Recognition of an anti-sigma factor antagonist by a nanobody

The target was an anti-sigma factor antagonist from Pseudonocardia. Its site was a largely helical surface that combined nonpolar side chains with acidic and basic ones.

Target sequence: MIPLPGSPPPSRGDGVEHPDDSADLGVTFSSPRRGLTVLTVRGEVDTLTAPRLGVALDELLDRPANGDGDDRDVAVDLEGVTFLASSGLGVLIHTARRAARDDRRLYVVATNRAVLRPLEVTGSAQLFTVLADQTGIPGP

Starting nanobody (VHH, 116 residues): QVQLVESGGGLVRTGGSLRLSCAASGSISYDSLMKWYRQAPGLQREWIATISGGYGTLYASSVEGRFTGSRENEETVYLYLNNLEPEDTAVYYCEVADRTRRVRYWGQGTQVTVSS

This is the structural model for those sequences.
């Protein structure tokens, strides 16, 4: 067996193994209504923190459906994102393509230029359903 | 068909550490998520970590900073439990979702008991 890369040291109180900048990217899950799960992201998404966003988006898509035969709506709320590097955009594009393969809707809540400009200048905006706030996400 | 086997549980004193492992047999894709849950007596199963094949590990806030997940390869993940407290006493389960078949596989669990 090959030793794992980055094998964690024993922890006494603060044995954090993830990168310092990934610890600065805040991610939280909520379900503001039945049939909708929202990932809220705060902070800067750059090369060091994009992996944390990636795992969070993977988890967002993997959460179980409610069992009534309809796939659960999912959304990522990027209003708290102050910077979105190309590495973060790549993670979002990957997620949008995965959702589309499962015939699922991925909504992106964003109004600030830190998020919208990368989407616009790369021509990526059409891969997402971009909304001004969570109230614009259609009901079941 | 996928079979999951957890191991590494045991009895440990408060402040102690354990390493849990989850080994999958059968065909799983690299981009499948392997996750850790736990269930204390009388409580619902609680998500504690998601290990992505490509991005790393996401933790529940209750364990972040104390638990570390890692993936050795497509079939095996670890969960390092550090600074354990009696409240961490539970059966620990791993899970993988087969997205092609839209089915989830669970292991039988491994008991972790933290004594004061």
């Amino acid at each position: 067996m090959i030793p794992l890369p980055g094998s964690p040291p024993p922890s006494r109180g603060d044995g954090v193994e993830h990168p310092d900048d990934s610890a600065d990217l805040g991610v939280t899950f909520s379900s503001p209504r039945r049939g909708l799960t929202v990932l809220t992201v705060r902070g800067e998404v750059d090369t060091l923190t994009a992996p944390r966003l990636g795992v969070a988006l993977d988890e967002l898509l993997d959460r179980p459906a409610n069992g009534d035969g309809d796939d659960r709506d999912v959304a990522v709320d990027l209003e708290g994102v102050t910077f979105l590097a190309s590495s973060g955009l790549g993670v979002l594009i990957h997620t949008a393509r995965r959702a589309a393969r499962d015939d699922r809707r991925l909504y992106v809540v964003a109004t600030n230029r830190a998020v919208l400009r990368p989407l616009e200048v790369t021509g990526s905006a059409q891969l997402f359903t971009v909304l001004a706030d969570q109230t614009g996400i259609p009901g079941p | 068909q996928v079979q999951l086997v957890e191991s590494g549980g045991g009895l440990v004193r408060t402040g102690g550490s354990l390493r849990l492992s989850c080994a999958a047999s059968g065909s799983i894709s690299y981009d499948s998520l392997m996750k850790w849950y736990r269930q204390a007596p009388g409580l619902q199963r609680e998500w504690i970590a998601t290990i992505s094949g490509g991005y790393g590990t996401l933790y529940a806030s209750s364990v972040e900073g104390r638990f570390t997940g890692s993936r050795e390869n497509e079939e095996t993940v670890y969960l390092y439990l550090n600074n354990l407290e009696p409240e961490d006493t539970a059966v620990y389960y791993c899970e993988v979702a087969d997205r092609t078949r839209r089915v989830r596989y669970w292991g039988q669990g491994t008991q972790v008991t933290v004594s004061s």

Numbering ran sequentially along each chain, without an antibody scheme. All structures and binding effects were computed, and none was measured by experiment.

In the starting model, the binder's CDR2 residues Ser52, Tyr55 and Leu58 gathered around target Val55, while Lys35 of its CDR1 formed salt bridges with target Glu59 and Asp62. Each step mutated the best design so far, called the working design, and was judged against it.

1. For the Arg102Tyr variant, predicted affinity declined sharply. This CDR3 arginine had formed a salt bridge with target Asp71, which a neutral tyrosine could not reproduce. Losing the charge may have mattered in the starting design, but the variant could not be placed reliably on the target, so the cause remained uncertain.

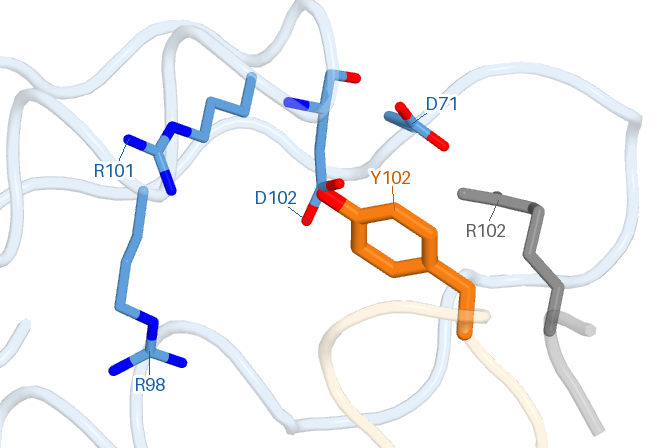
Arg102Tyr is laid onto the earlier pose, with the old side chain gray, the new one orange, and target Asp71, Arg98, Arg101 and Asp102 blue. Only one of the repeated predictions is pictured each time, with dashes for its possible hydrogen bonds; the text goes by what most predictions agree on, which may be fewer bonds.

2. When it came to Gly56Met, modelled binding became much worse. The CDR2 glycine had only grazed target Val55, and with methionine no dependable binding arrangement emerged. The long side chain may have crowded the interface or disturbed a loop shape that glycine allowed.

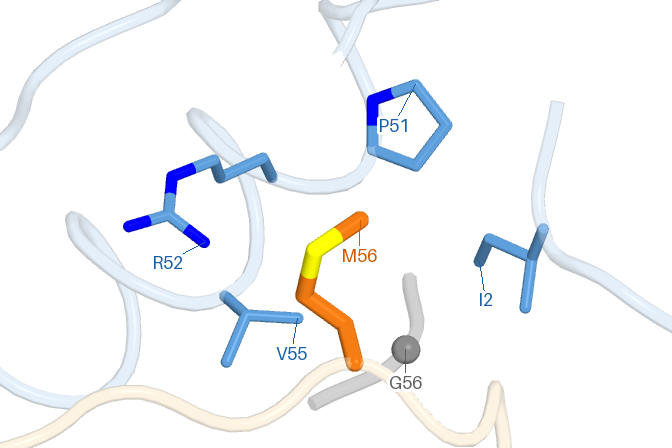
Gly56Met is shown with target Ile2, Pro51, Arg52 and Val55.

3. With Ser52Leu, the binder was predicted to hold the target far less tightly. Serine in CDR2 had rested against target Val55 and hydrogen-bonded to target Asp58, whereas the variant had no well-defined position. Leucine removed the hydroxyl and added bulk, probably a poor exchange so close to a carboxylate.

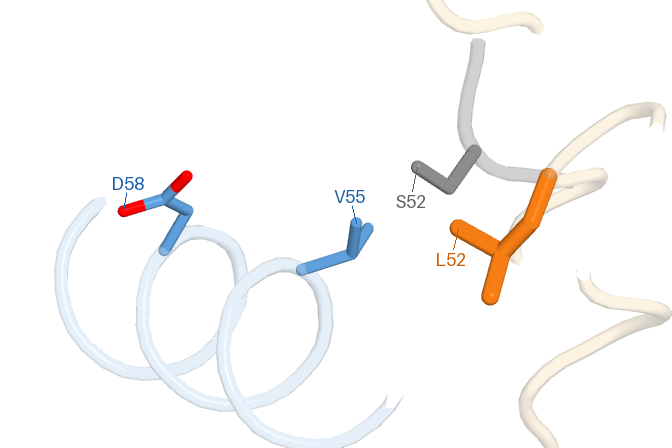
Ser52Leu is shown beside target Val55 and Asp58.

4. For Met34Arg, computed affinity improved, and the variant became the working design. Neither residue at this CDR1 position made steady contact with the target. The pose shifted, bringing the binder's framework Trp47 against target Glu59 and breaking the salt bridge from binder Arg102 to target Asp71. The benefit seemed indirect, and the contacts did not establish its source.

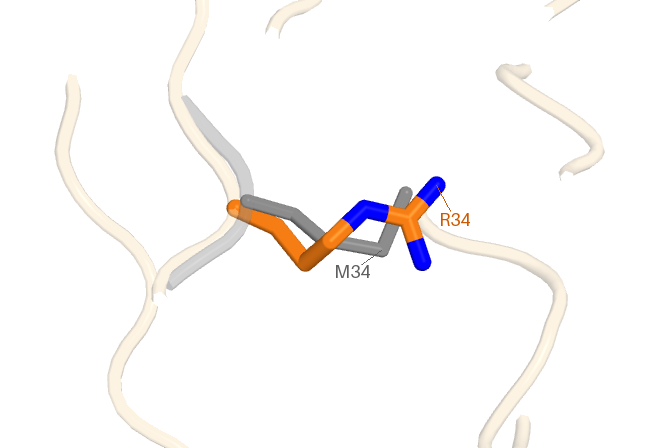
Met34Arg is shown with the old binder laid onto the new pose and no target residue near enough to draw.

5. In the case of Thr50Lys, predicted binding worsened greatly. The CDR2 threonine had hydrogen-bonded to target Glu59. Although lysine could in principle pair with that acid, the variant gave no trustworthy complex. Binder Lys35 already engaged the same glutamate, so a second long cation may have brought crowding and repulsion.

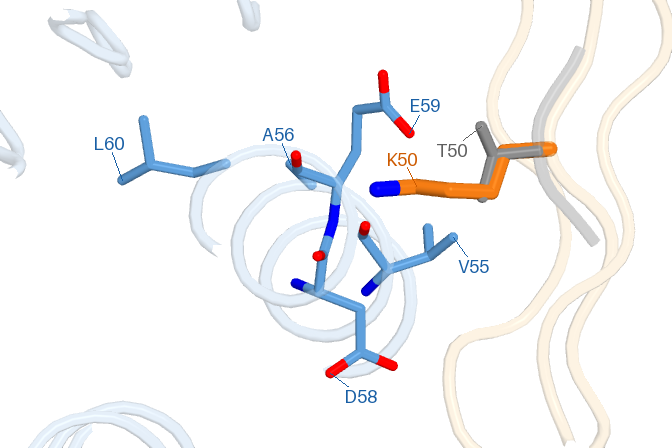
Thr50Lys is laid onto the earlier pose near target Val55, Asp58 and Glu59.

6. With Gly53Asn, the binder appeared in the model to bind more tightly, and the mutation was carried forward alongside Met34Arg. The pose moved, but neither glycine nor asparagine touched the target consistently. An effect on the shape of CDR2 was possible, though no direct contact explained the gain.

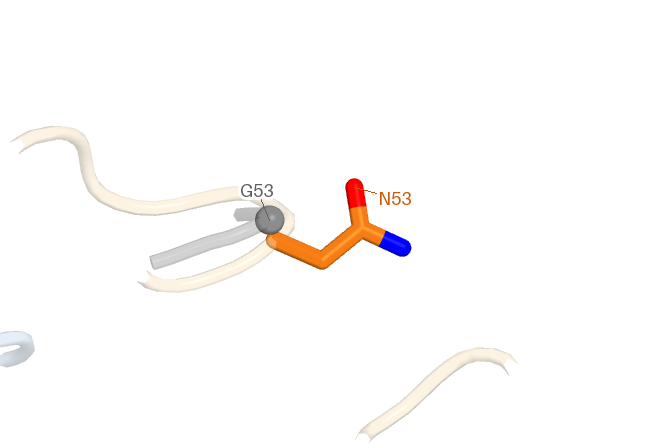
Gly53Asn is shown with no target residue close enough to draw.

7. For the Tyr30Trp+Gly54Arg+Thr100Asp variant, predicted affinity rose, and all three mutations entered the working design. None of the old residues had made a lasting target contact. In the shifted pose, Asp100 of CDR3 formed salt bridges with target Arg98 and Arg101, and Arg54 of CDR2 lay against target His94. Trp30 of CDR1 found no steady partner, and binder Leu58 lost a contact with target Glu59. Matching an acid to the target's arginines was a plausible benefit, but no mutation was tested alone.

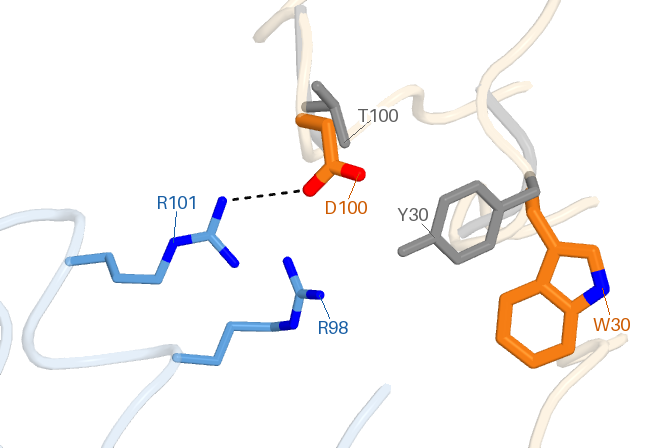
Thr100Asp and Tyr30Trp are shown with target Arg98 and Arg101.

8. As for Leu58Tyr, computed binding became far weaker. The CDR2 leucine had nestled against target Phe29, Val55 and Ala56, and the variant could not be positioned with confidence. That nonpolar patch probably accommodated a branched aliphatic group more readily than a long, rigid ring with a polar tip.

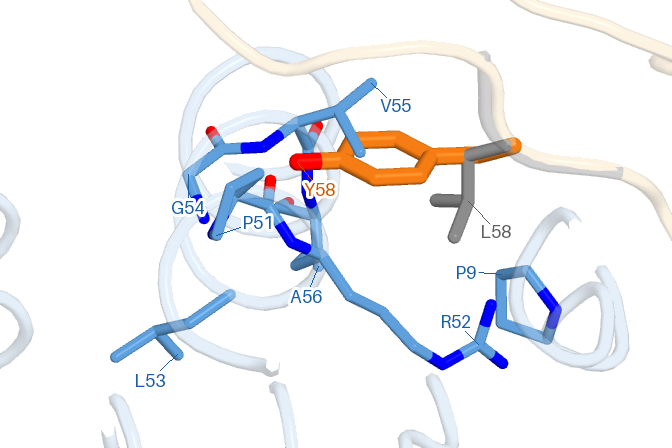
Leu58Tyr is laid onto the earlier pose near target Pro51, Arg52, Val55 and Ala56.

9. With Arg102Tyr, now made in the updated working design, the binder was predicted to bind about as tightly, and arginine was retained. By this stage the arginine formed a salt bridge with target Asp102 and a hydrogen bond to the backbone of target Arg101. Tyrosine instead leaned on target Asp102 and hydrogen-bonded to it, while a shift brought binder Thr50 against target Val55. The contrast with step 1 suggested that the cost of this mutation depended on the surrounding interface.

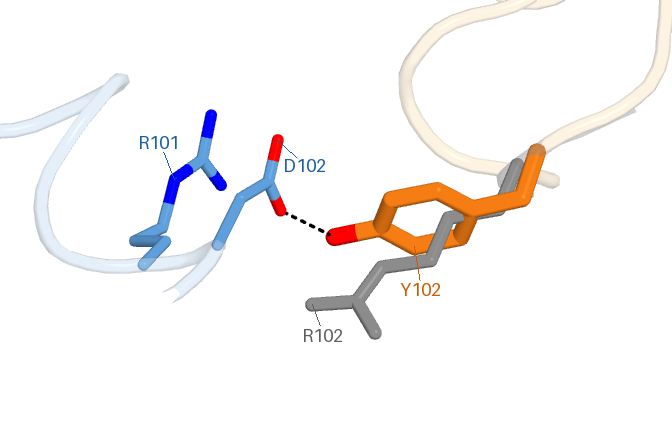
Arg102Tyr is shown with target Arg101 and Asp102.

10. For Gly54's replacement and its neighbours, the mutations Arg54Thr+Gly56Ser+Tyr59His lowered modelled affinity. In CDR2, Thr54 gave up the arginine's contact with target His94, Ser56 met target Pro51 where glycine had brushed target Val55, and position 59 still had no steady partner. As the pose moved, binder Thr50 reached target Val55, but binder Asp100 lost its salt bridge to target Arg98 and binder Arg102 its hydrogen bond to the backbone of target Arg101. The losses probably outweighed the gains, though no single mutation could be blamed.

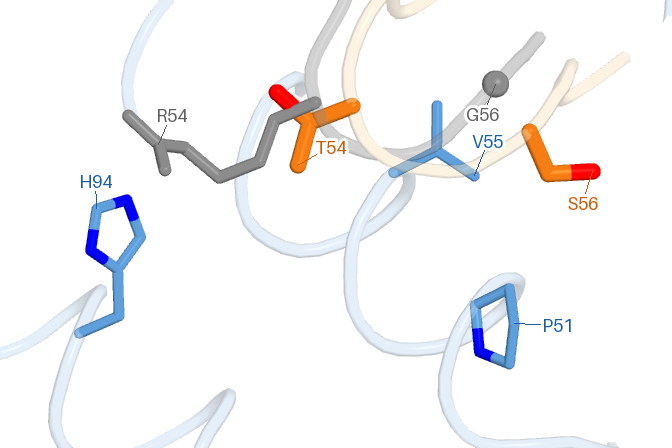
Gly56Ser and Arg54Thr are shown with target Pro51, Val55 and His94.

11. When it came to Leu33Phe+Lys35Gln+Leu58Arg, predicted binding fell steeply. Binder Leu33 had lain against target Asp58 and Asp62, binder Lys35 had paired with target Glu59 and Asp62, and binder Leu58 had covered the nonpolar patch. No reliable complex remained. Added bulk, lost salt bridges and a charge on a hydrophobic surface could each have contributed.

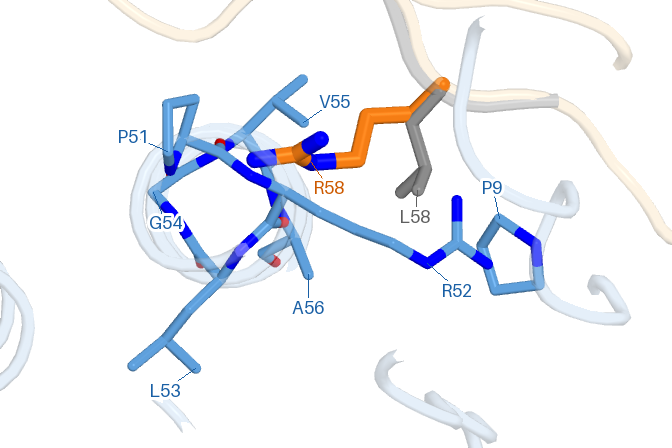
Leu58Arg is laid onto the earlier pose near target Pro51, Arg52, Val55 and Ala56.

12. With Arg102Lys, the binder was expected to bind about as well, and the working design stood. In a shifted pose, lysine preserved the salt bridge with target Asp102 but lacked the hydrogen bond to the backbone of target Arg101. As in step 9, that bond seemed dispensable while the aspartate remained engaged.

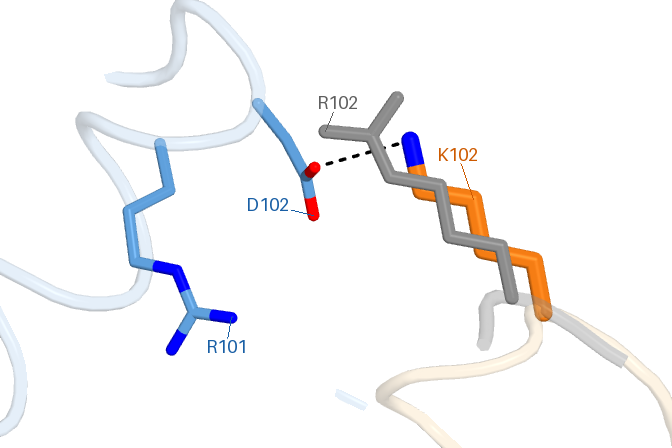
Arg102Lys is shown beside target Arg101 and Asp102.

13. For the Thr57Ile variant, computed affinity held roughly steady, and the mutation was not adopted. Both side chains merely skimmed target Val55, although the pose adjusted and binder Thr50 gained contact with that valine. This CDR2 position was probably too peripheral for a more hydrophobic group to help.

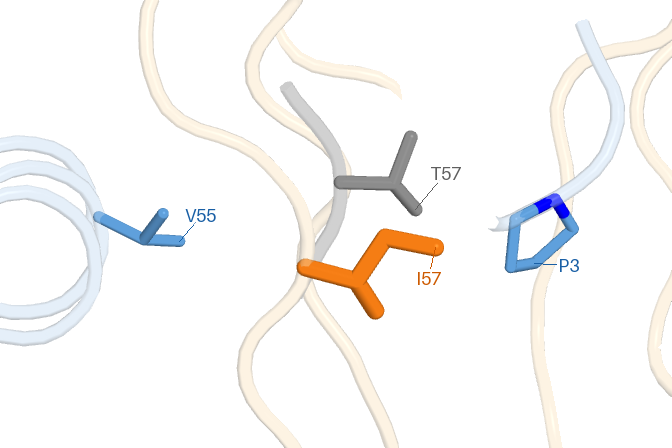
Thr57Ile is shown with target Pro3 and Val55.

14. In the case of Ser52Gly+Leu58Val+Tyr59Trp, modelled binding became much poorer. The variant had no clear placement on the target. Glycine removed the hydroxyl that had bonded to target Asp58, valine shortened the side chain covering target Phe29, Val55 and Ala56, and tryptophan enlarged a residue that had made no steady contact. Weakening two CDR2 contacts at once was a likely cause, but the effects could not be separated.

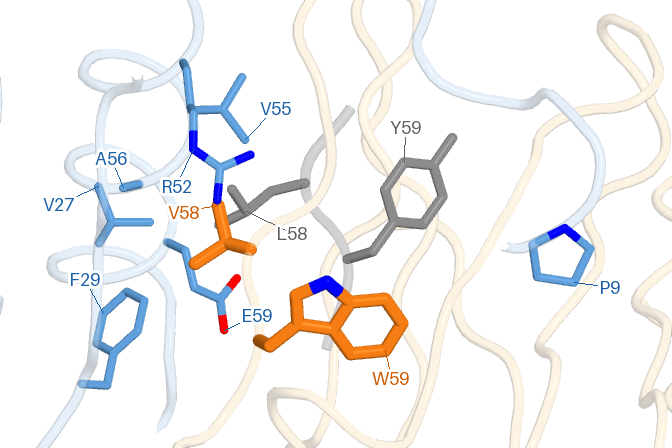
Leu58Val and Tyr59Trp are shown near target Phe29, Arg52, Val55, Ala56 and Glu59.

15. With Leu58Phe, the binder was predicted to bind much less tightly. The ring kept contact with target Val55 but exchanged target Phe29 and Ala56 for target Pro51 and Arg52. In the altered pose, binder Leu33 moved from target Asp62 to Glu59, and binder Ala97 and Arg102 met target Asp62 and Pro64, respectively. Salt bridges from binder Asp31 to target Arg98 and from binder Lys35 to target Asp62 disappeared. Since phenylalanine was also nonpolar, the penalty pointed to shape.

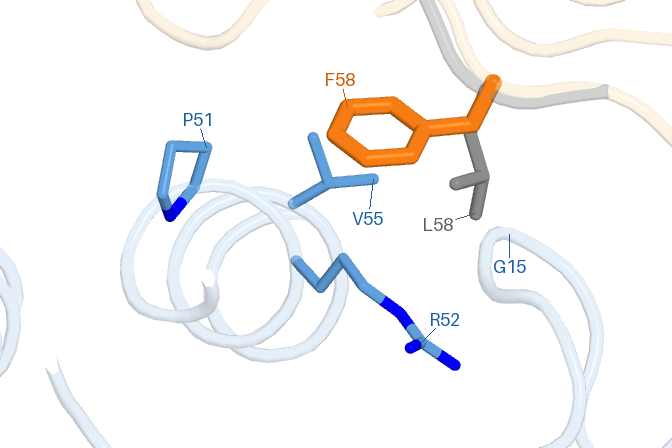
Leu58Phe is shown with the old binder laid onto the new pose, near target Gly15, Pro51, Arg52 and Val55.

16. For Leu58Ile, predicted affinity was essentially unchanged, and leucine stayed. Despite a shift in pose, isoleucine covered the same target residues, Phe29, Val55 and Ala56, and binder Thr50 added packing against target Glu59. Set beside the aromatic variants, this suggested that the patch preferred an aliphatic side chain of leucine's size.

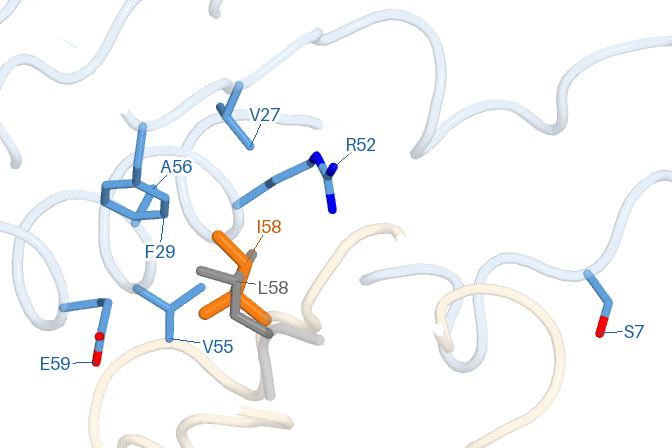
Leu58Ile is shown near target Val27, Phe29, Val55 and Ala56.

17. As for Thr50Arg, computed binding deteriorated severely. The mutation removed the hydroxyl that had bonded to target Glu59, and the model settled on no convincing arrangement. As with lysine in step 5, a long basic side chain apparently fitted poorly here despite the nearby acid.

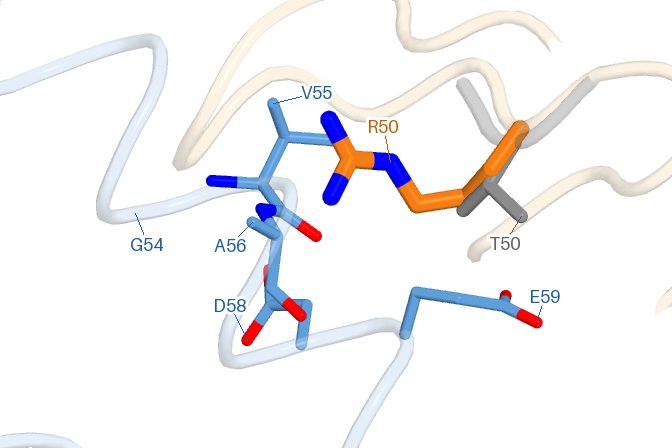
Thr50Arg is laid onto the earlier pose beside target Val55, Asp58 and Glu59.

18. With Asp31Glu, the binder appeared in the prediction to bind about as tightly, so aspartate was kept. Both acids at this CDR1 position formed a salt bridge with target Arg98. The longer glutamate also rested against that arginine in a shifted pose, with no evident benefit, suggesting that the pairing tolerated either length.

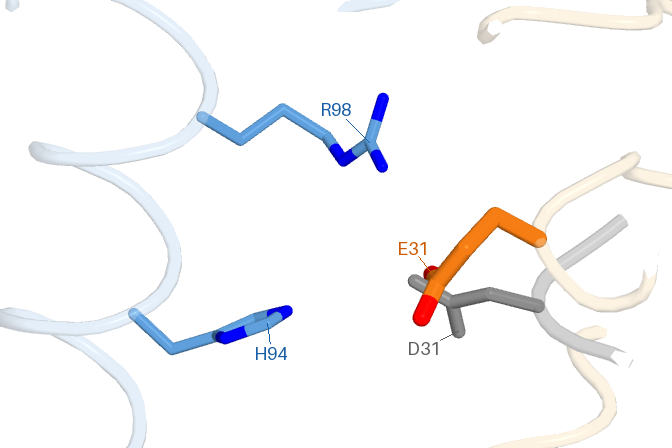
Asp31Glu is shown with target His94 and Arg98.

The best design overall was the one reached in step 7, carrying Tyr30Trp+Met34Arg+Gly53Asn+Gly54Arg+Thr100Asp. It was predicted to bind far better than the starting nanobody, and its interface was modelled with confidence.

Final sequence: QVQLVESGGGLVRTGGSLRLSCAASGSISWDSLRKWYRQAPGLQREWIATISNRYGTLYASSVEGRFTGSRENEETVYLYLNNLEPEDTAVYYCEVADRDRRVRYWGQGTQVTVSS

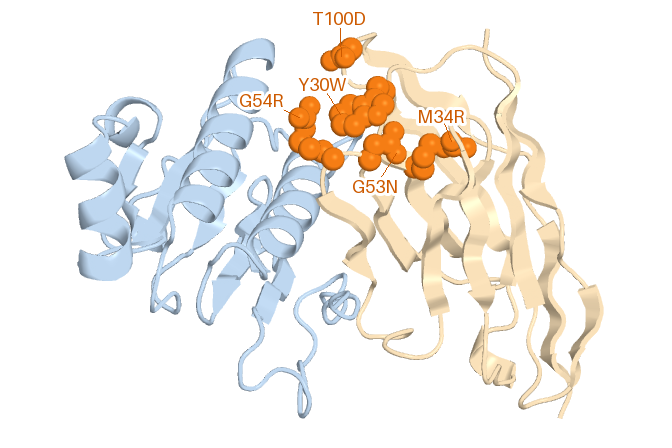
The final complex is shown with the target pale blue, the binder pale orange, and the side chains that differ from the start as orange spheres.

The predictions favored a closely fitted CDR2 around target Val55. Binder position 58 did best with leucine or isoleucine against target Phe29, Val55 and Ala56. Small hydroxyl-bearing residues suited binder positions 50 and 52, where they hydrogen-bonded to target Glu59 and Asp58, respectively. Binder Tyr55 spread across target Pro51, Gly54, Val55, Asp58 and Val91, and binder Leu33 and Trp47 supplied further packing, although none of these was tested individually.

Around that core, the predictions favored complementary charges. Binder Lys35 faced target Glu59 and Asp62, with binder Arg104 sharing the latter, while acids at binder positions 31 and 100 met the basic patch of target Arg98 and Arg101. In the improved design, arginine, lysine and tyrosine at binder position 102 engaged target Asp102 with similar results. The favored design also held Arg54 against target His94, together with Trp30, Arg34 and Asn53, which had no steady target contact; the last two each helped when introduced alone.

The changes to avoid, on these predictions, were aromatic rings at binder position 58, long basic side chains at 50, and bulky replacements such as leucine at 52 or methionine at 56. Altering several core contacts together was also strongly disfavored. Within the core, a suitable charge or hydrophobic character appeared insufficient unless the side chain also had a suitable size and shape.